The target is a lipoyl-binding domain-containing protein from Alicyclobacillaceae.

Target sequence: MDVVLPPLGEHVEACVLTQWLKQVGEVVAMDEPLVEVTTDKVTVEVPAECAGVIRELLVQPGDTVRPGQVICRIDPAGIR

Starting binder sequence: PYSFNFNINYSSSSSSTVFYIIYIIDELLEKLSEDDEEQLEFLSDAIKSLSEFFRRGKELSPSFRRQLFKYLVYLLYLHDEIEERLEERRQ

All structures and binding outcomes here are computational predictions; none comes from an assay.

## Step 1

The predicted effect of the binder edits Ser51Gly, Pro62Lys, Arg66Ala and Phe69Val is strongly unfavorable, leaving no reliable pose. In the incumbent, still the starting design, Phe69 lies against the target's nonpolar Pro6, Leu8, Val44, Val46 and Pro47, and Arg66 forms a salt bridge with target Asp31. Valine probably underfills that patch and alanine cannot pair charges, though neither loss is isolated.

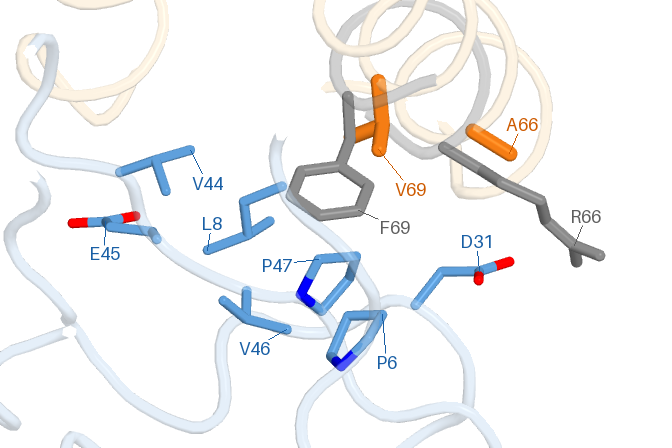
Phe69Val and Arg66Ala (old side chains gray, new orange) are overlaid on the earlier pose near target Leu8, Asp31 and Val44 (blue). Here and below, any dashes link polar atoms that lie close in one sampled model; a bond that most other predictions lack is treated as absent in the text.

## Step 2

After Ile47Tyr, Pro62Arg and Tyr77Leu, the binder is expected to bind far more loosely, with no dependable placement. The incumbent's Ile47 rests on target Val42, and its Tyr77 on target Gly9 and Glu10. Tyrosine may crowd the first site, and leucine offers the second no polar group.

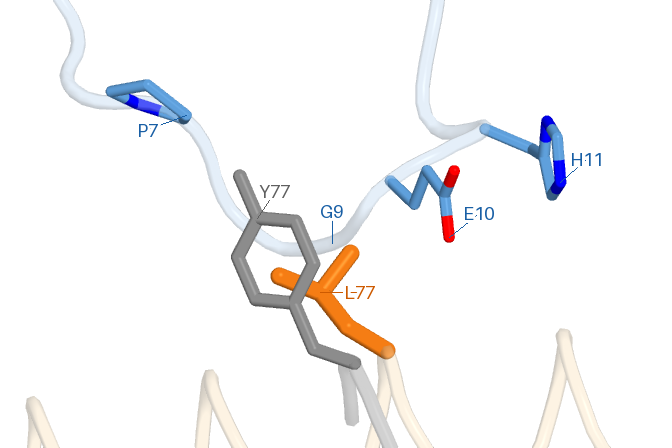
Tyr77Leu is overlaid on the earlier pose beside target Gly9 and Glu10.

## Step 3

Computed against the incumbent, Asp80Leu with Glu84Asp is strongly negative for binding, and docking becomes uncertain. Binder Asp80 hydrogen-bonds to the backbone of target Glu10 and His11 and pairs with target Lys41; leucine can do neither. Shortening Glu84 may also cost its hydrogen bond to target His11.

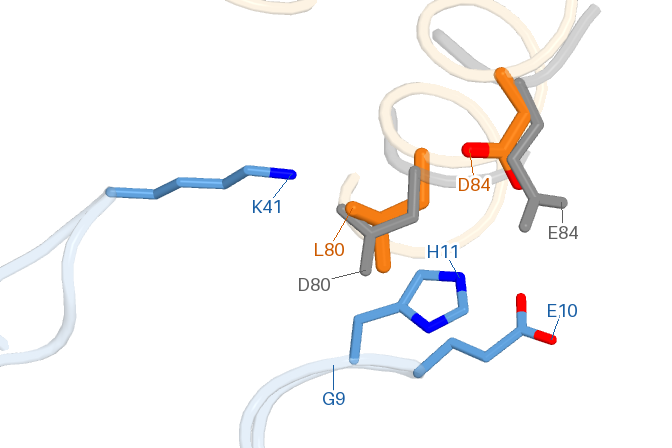
Asp80Leu and Glu84Asp are overlaid on the earlier pose near target Glu10, His11 and Lys41.

## Step 4

Carrying Ser51Glu, Arg66Tyr, Leu76Val and Asp80Gly, the modelled complex appears much less stable than the incumbent and has no clear geometry. The edits remove the partners of target Asp31 and Lys41 at binder positions 66 and 80, and shorten Leu76, which covers target Lys41 and Val42. Any of these could matter.

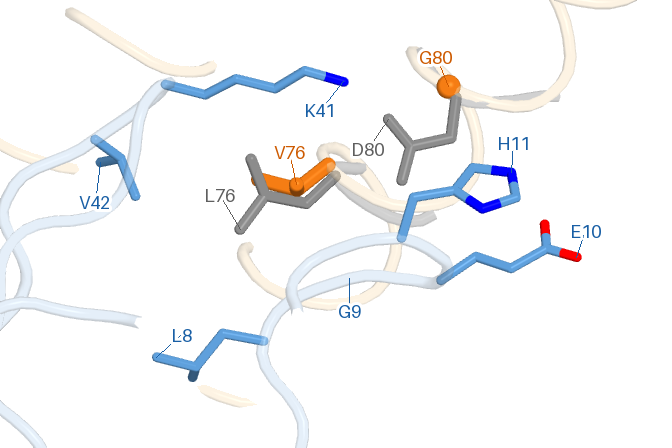
Asp80Gly and Leu76Val are overlaid on the earlier pose near target His11, Lys41 and Val42.

## Step 5

Arg66Val, Leu72Phe, Val73Ala and Glu84Asn have a very unfavorable predicted effect, and no trustworthy pose emerges. The salt-bridge partner of target Asp31 is again removed. Binder Leu72 and Val73, which meet target Val44 and Leu8 respectively, change size together, possibly upsetting the nonpolar fit.

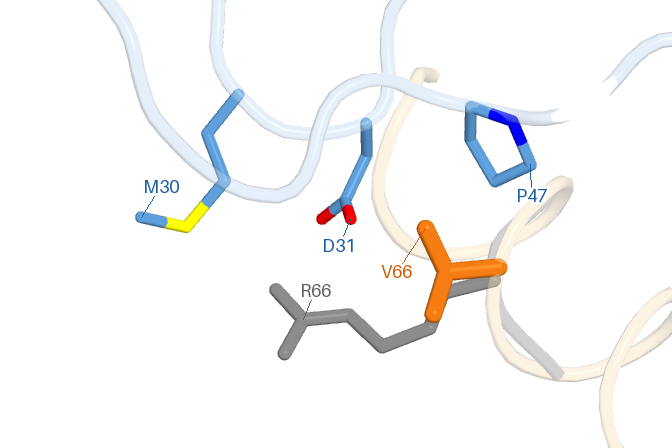
Arg66Val is overlaid on the earlier pose near target Asp31 and Pro47.

## Step 6

After Leu76His and Glu84Met, predicted binding is far looser and the binder's position is unresolved. A polar ring may suit target Val42 and the hydrocarbon stem of target Lys41 less well than leucine does. Methionine removes a like charge near target Glu10, but also gives up the hydrogen bond to target His11.

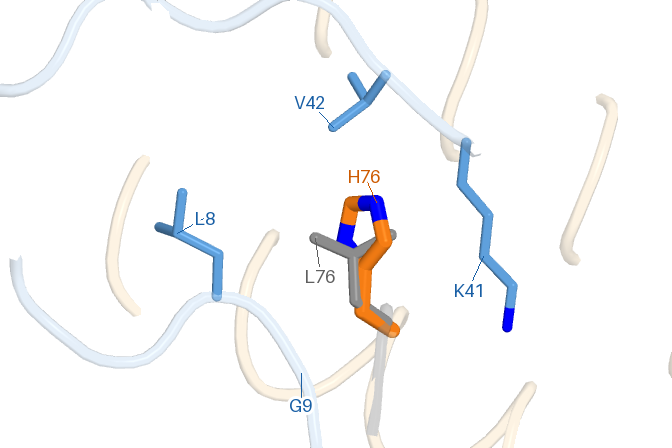
Leu76His is overlaid on the earlier pose beside target Lys41 and Val42.

## Step 7

Against the incumbent, Arg65Glu with Phe69Arg computes as sharply negative for binding, with no credible pose. Burying arginine in the target patch around Leu8 and Val44 would be costly. Binder position 65, which touches target Pro33, also turns acidic on an already acidic face.

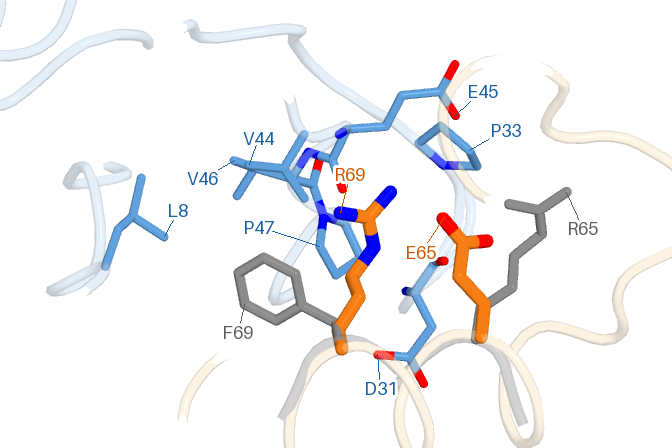
Phe69Arg and Arg65Glu are overlaid on the earlier pose near target Leu8, Pro33, Val44 and Glu45.

## Step 8

With Ser51Asp, Arg65Met and Asp80Glu, the modelled complex appears far less stable and cannot be reliably positioned. Glutamate keeps the charge of binder Asp80, but its extra carbon may misalign the bonds to the target's Glu10 and His11 backbone. The new acid near target Val42 and the lost positive charge at binder position 65 are other candidates.

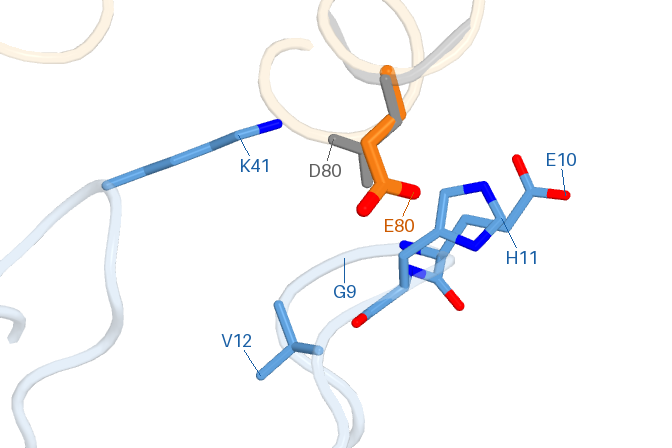
Asp80Glu is overlaid on the earlier pose near target Glu10, His11 and Lys41.

## Step 9

The predicted effect of Phe54Gln, Arg65Lys and Tyr77Asp is favorable, and this design becomes the incumbent. Where phenylalanine only leaned on target Glu45, Gln54 also hydrogen-bonds to its backbone. Lys65 keeps the contact with target Pro33 and adds a salt bridge to Glu45. Asp77 still touches target Gly9 and now bonds to the neighboring Glu10 backbone.

Together these polar pairings seem to outweigh the hydrogen bonds lost from binder Asp80 to the target loop and from binder His79 to target Lys41.

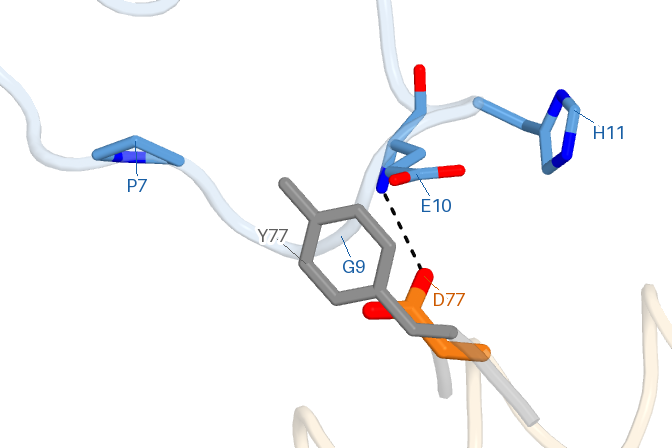
Tyr77Asp is shown beside target Gly9 and Glu10.

## Step 10

After Ser51Gly and Phe53Tyr, the binder is predicted to bind tighter, and both edits are kept. Glycine gives up serine's hydrogen bond to the target Thr43 backbone, while position 53 makes no lasting target contact before or after.

Binder Ile47 gains contact with target Lys41, and binder Arg55 with target Glu36 and Val44, although Lys65 leaves target Pro33. Glycine may let this helix settle closer, but its share is not isolated.

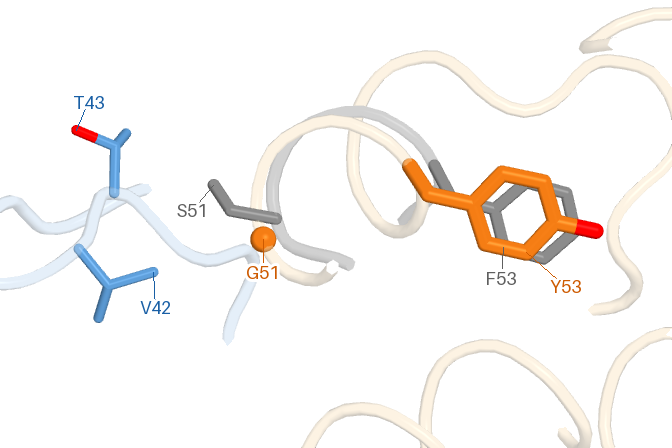
Ser51Gly and Phe53Tyr are shown with target Val42 and Thr43.

## Step 11

Computed against the incumbent, Lys48Glu, Arg55Tyr and Leu76Lys are strongly negative for binding, giving no convincing pose. Binder Arg55 spans target Glu36, Thr43, Val44 and Glu45 and bonds to the Thr43 backbone, a role a rigid, neutral ring probably cannot fill. Lys76 would also put a like charge beside target Lys41.

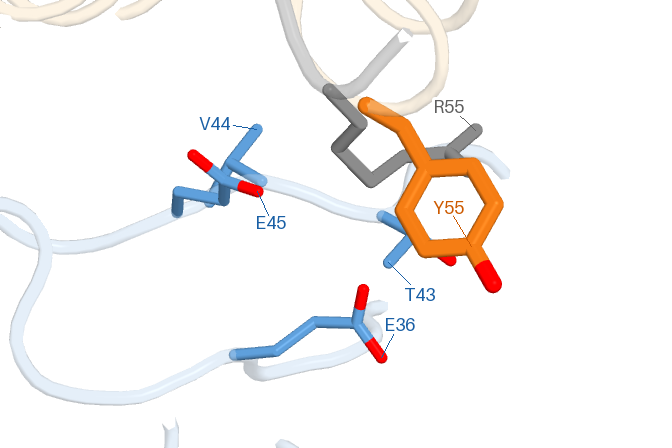
Arg55Tyr is shown with target Glu36, Thr43, Val44 and Glu45.

## Step 12

Carrying Lys48Met, Lys65Gln and Val73Met, the modelled complex appears less stable, so the incumbent stands. Met48 makes no lasting contact, and Gln65 trades the salt bridge with target Glu45 for contact with target Pro33. Met73 still meets target Leu8, but binder Phe69 loses target Pro6, and Ile47 and Arg55 each lose a contact. New salt bridges from binder Arg55 and Arg66 to target Glu36 and Glu49, respectively, apparently do not compensate.

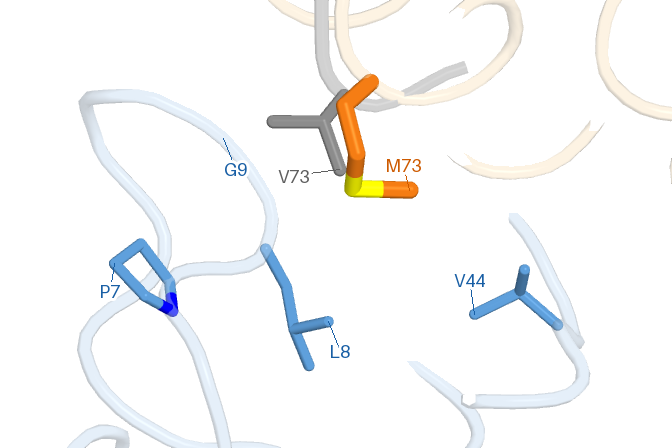
Val73Met is shown beside target Leu8 and Val44.

## Step 13

Ser16Glu, Leu72Ile, Asp80Ala and Glu81Arg have a favorable predicted effect and give the new incumbent. Ile72 rests on target Val42, which leucine only grazed. Ala80 keeps contact with target His11 but forfeits the salt bridge to target Lys41, and binder Arg55 slips off target Val44.

Arg81 only brushes target Glu10, though the charge reversal may suit that acidic loop; Glu16 makes no steady contact. Asp80 may have become dispensable once binder Asp77 took over bonding to the loop's backbone.

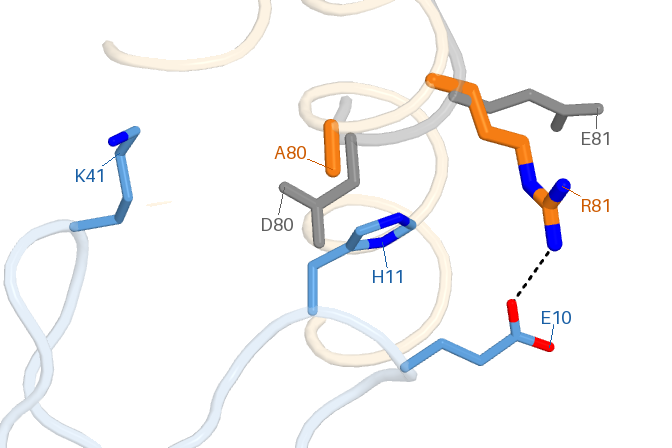
Asp80Ala and Glu81Arg are shown near target Glu10, His11 and Lys41.

## Step 14

After Ile24Thr, Leu29Ile and Ser33Lys, the binder is expected to bind about as before, and the edits are not retained. These positions, in the binder's first helix and the following loop, have no sustained target contact in either design.

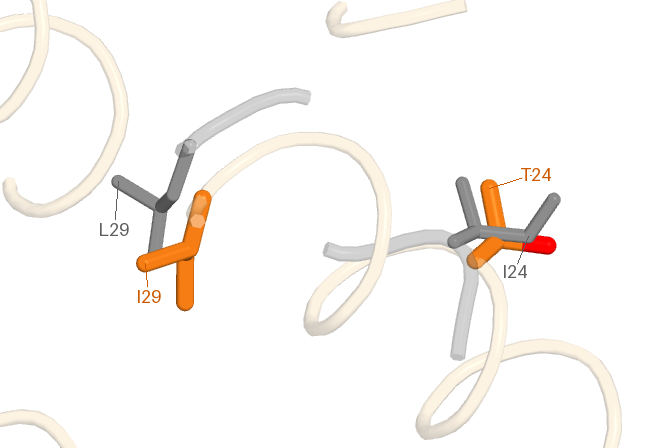
Ile24Thr and Leu29Ile are shown, with no target residue close enough to draw.

## Step 15

Against the incumbent, Gln54Asn, Arg55Phe, Lys65Ala and Ala80Met compute as strongly negative for binding, with no dependable pose. Three binder residues that meet target Glu45 change at once: asparagine has less reach, phenylalanine cannot donate a hydrogen bond, and alanine cannot form a salt bridge. Methionine may also crowd target His11.

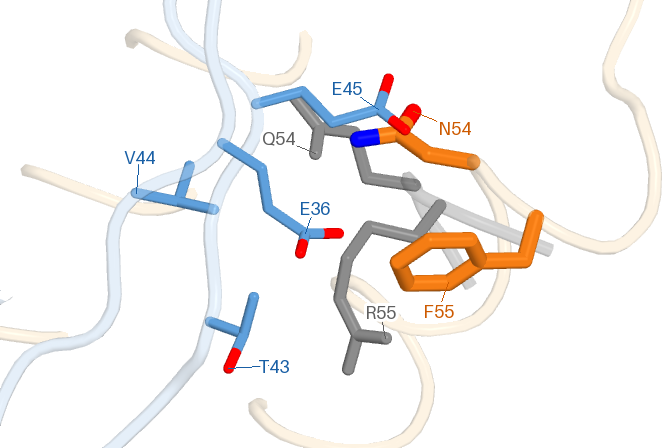
Arg55Phe and Gln54Asn are shown with target Glu36, Thr43 and Glu45.

## Step 16

Carrying Ser44Glu and Ile47Phe, the modelled complex appears much less stable, its arrangement undefined. Binder Ser44 only skims target Lys41, whereas Ile47 fits against target Lys41 and Val42. As with tyrosine in step 2, a ring may be too bulky here, though neither is tested alone.

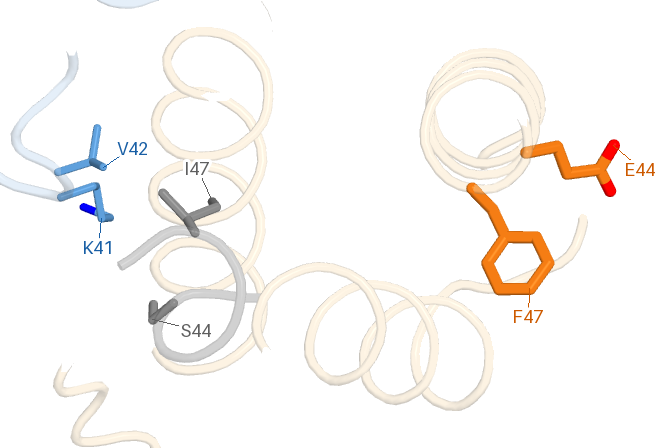
Ile47Phe and Ser44Glu are overlaid on the earlier pose near target Lys41 and Val42.

## Step 17

The predicted effect of Lys48Ile with Val73Ala is roughly null, and the incumbent stays. Position 48 remains marginal, and alanine still reaches target Leu8. Binder Asp77 gains a hydrogen bond to target His11, perhaps offsetting the contacts that Ile47 loses with target Lys41 and Ile72 with target Val42.

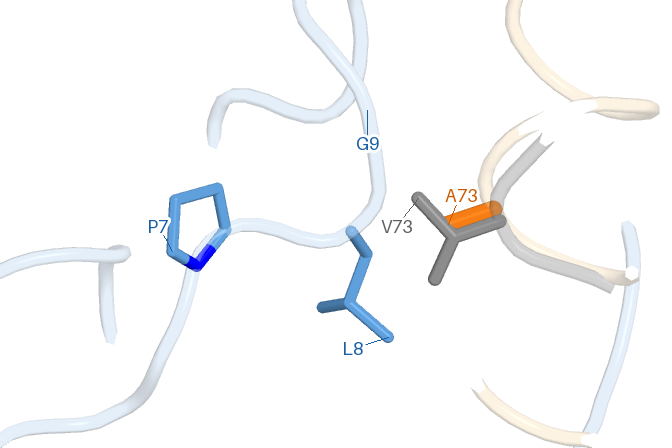
Val73Ala is shown beside target Pro7, Leu8 and Gly9.

## The final design

The best design is the one from step 13, carrying the edits of steps 9, 10 and 13. It is predicted to bind far better than the start, with a confidently modelled interface.

Final binder sequence: PYSFNFNINYSSSSSETVFYIIYIIDELLEKLSEDDEEQLEFLSDAIKSLGEYQRRGKELSPSFKRQLFKYIVYLLDLHARIEERLEERRQ

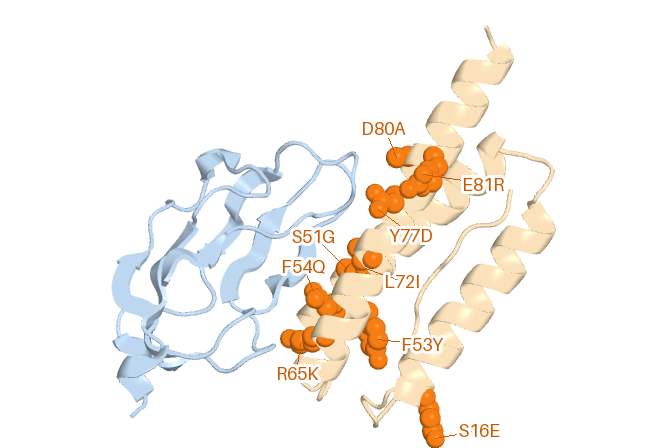
The whole final complex shows the target in pale blue and the binder in pale orange, with side chains that differ from the start as orange spheres.

## What the target wants

The predictions favor a nonpolar center on the binder's second and third helices: aromatic Phe69 on the target's Pro6, Leu8, Val44, Val46 and Pro47 patch, aliphatic Ile47, Ile72 and Leu76 around target Lys41 and Val42, and a small residue at 73 against target Leu8.

Around it, they favor positive side chains facing the target's acids: Arg55 by Glu36 and Glu45, Lys65 at Glu45, and Arg66 at Asp31. Binder Gln54 and Asp77 supply hydrogen bonds to the target backbone at Glu45 and Glu10. Glycine at 51 and alanine at 80 fit this setting.

The predictions disfavor designs with rings at binder positions 47 or 55, polar residues at 76, a smaller or charged residue at 69, long side chains at 80, or no positive charge at 65 or 66. Because every edit comes with others, these preferences remain inferences.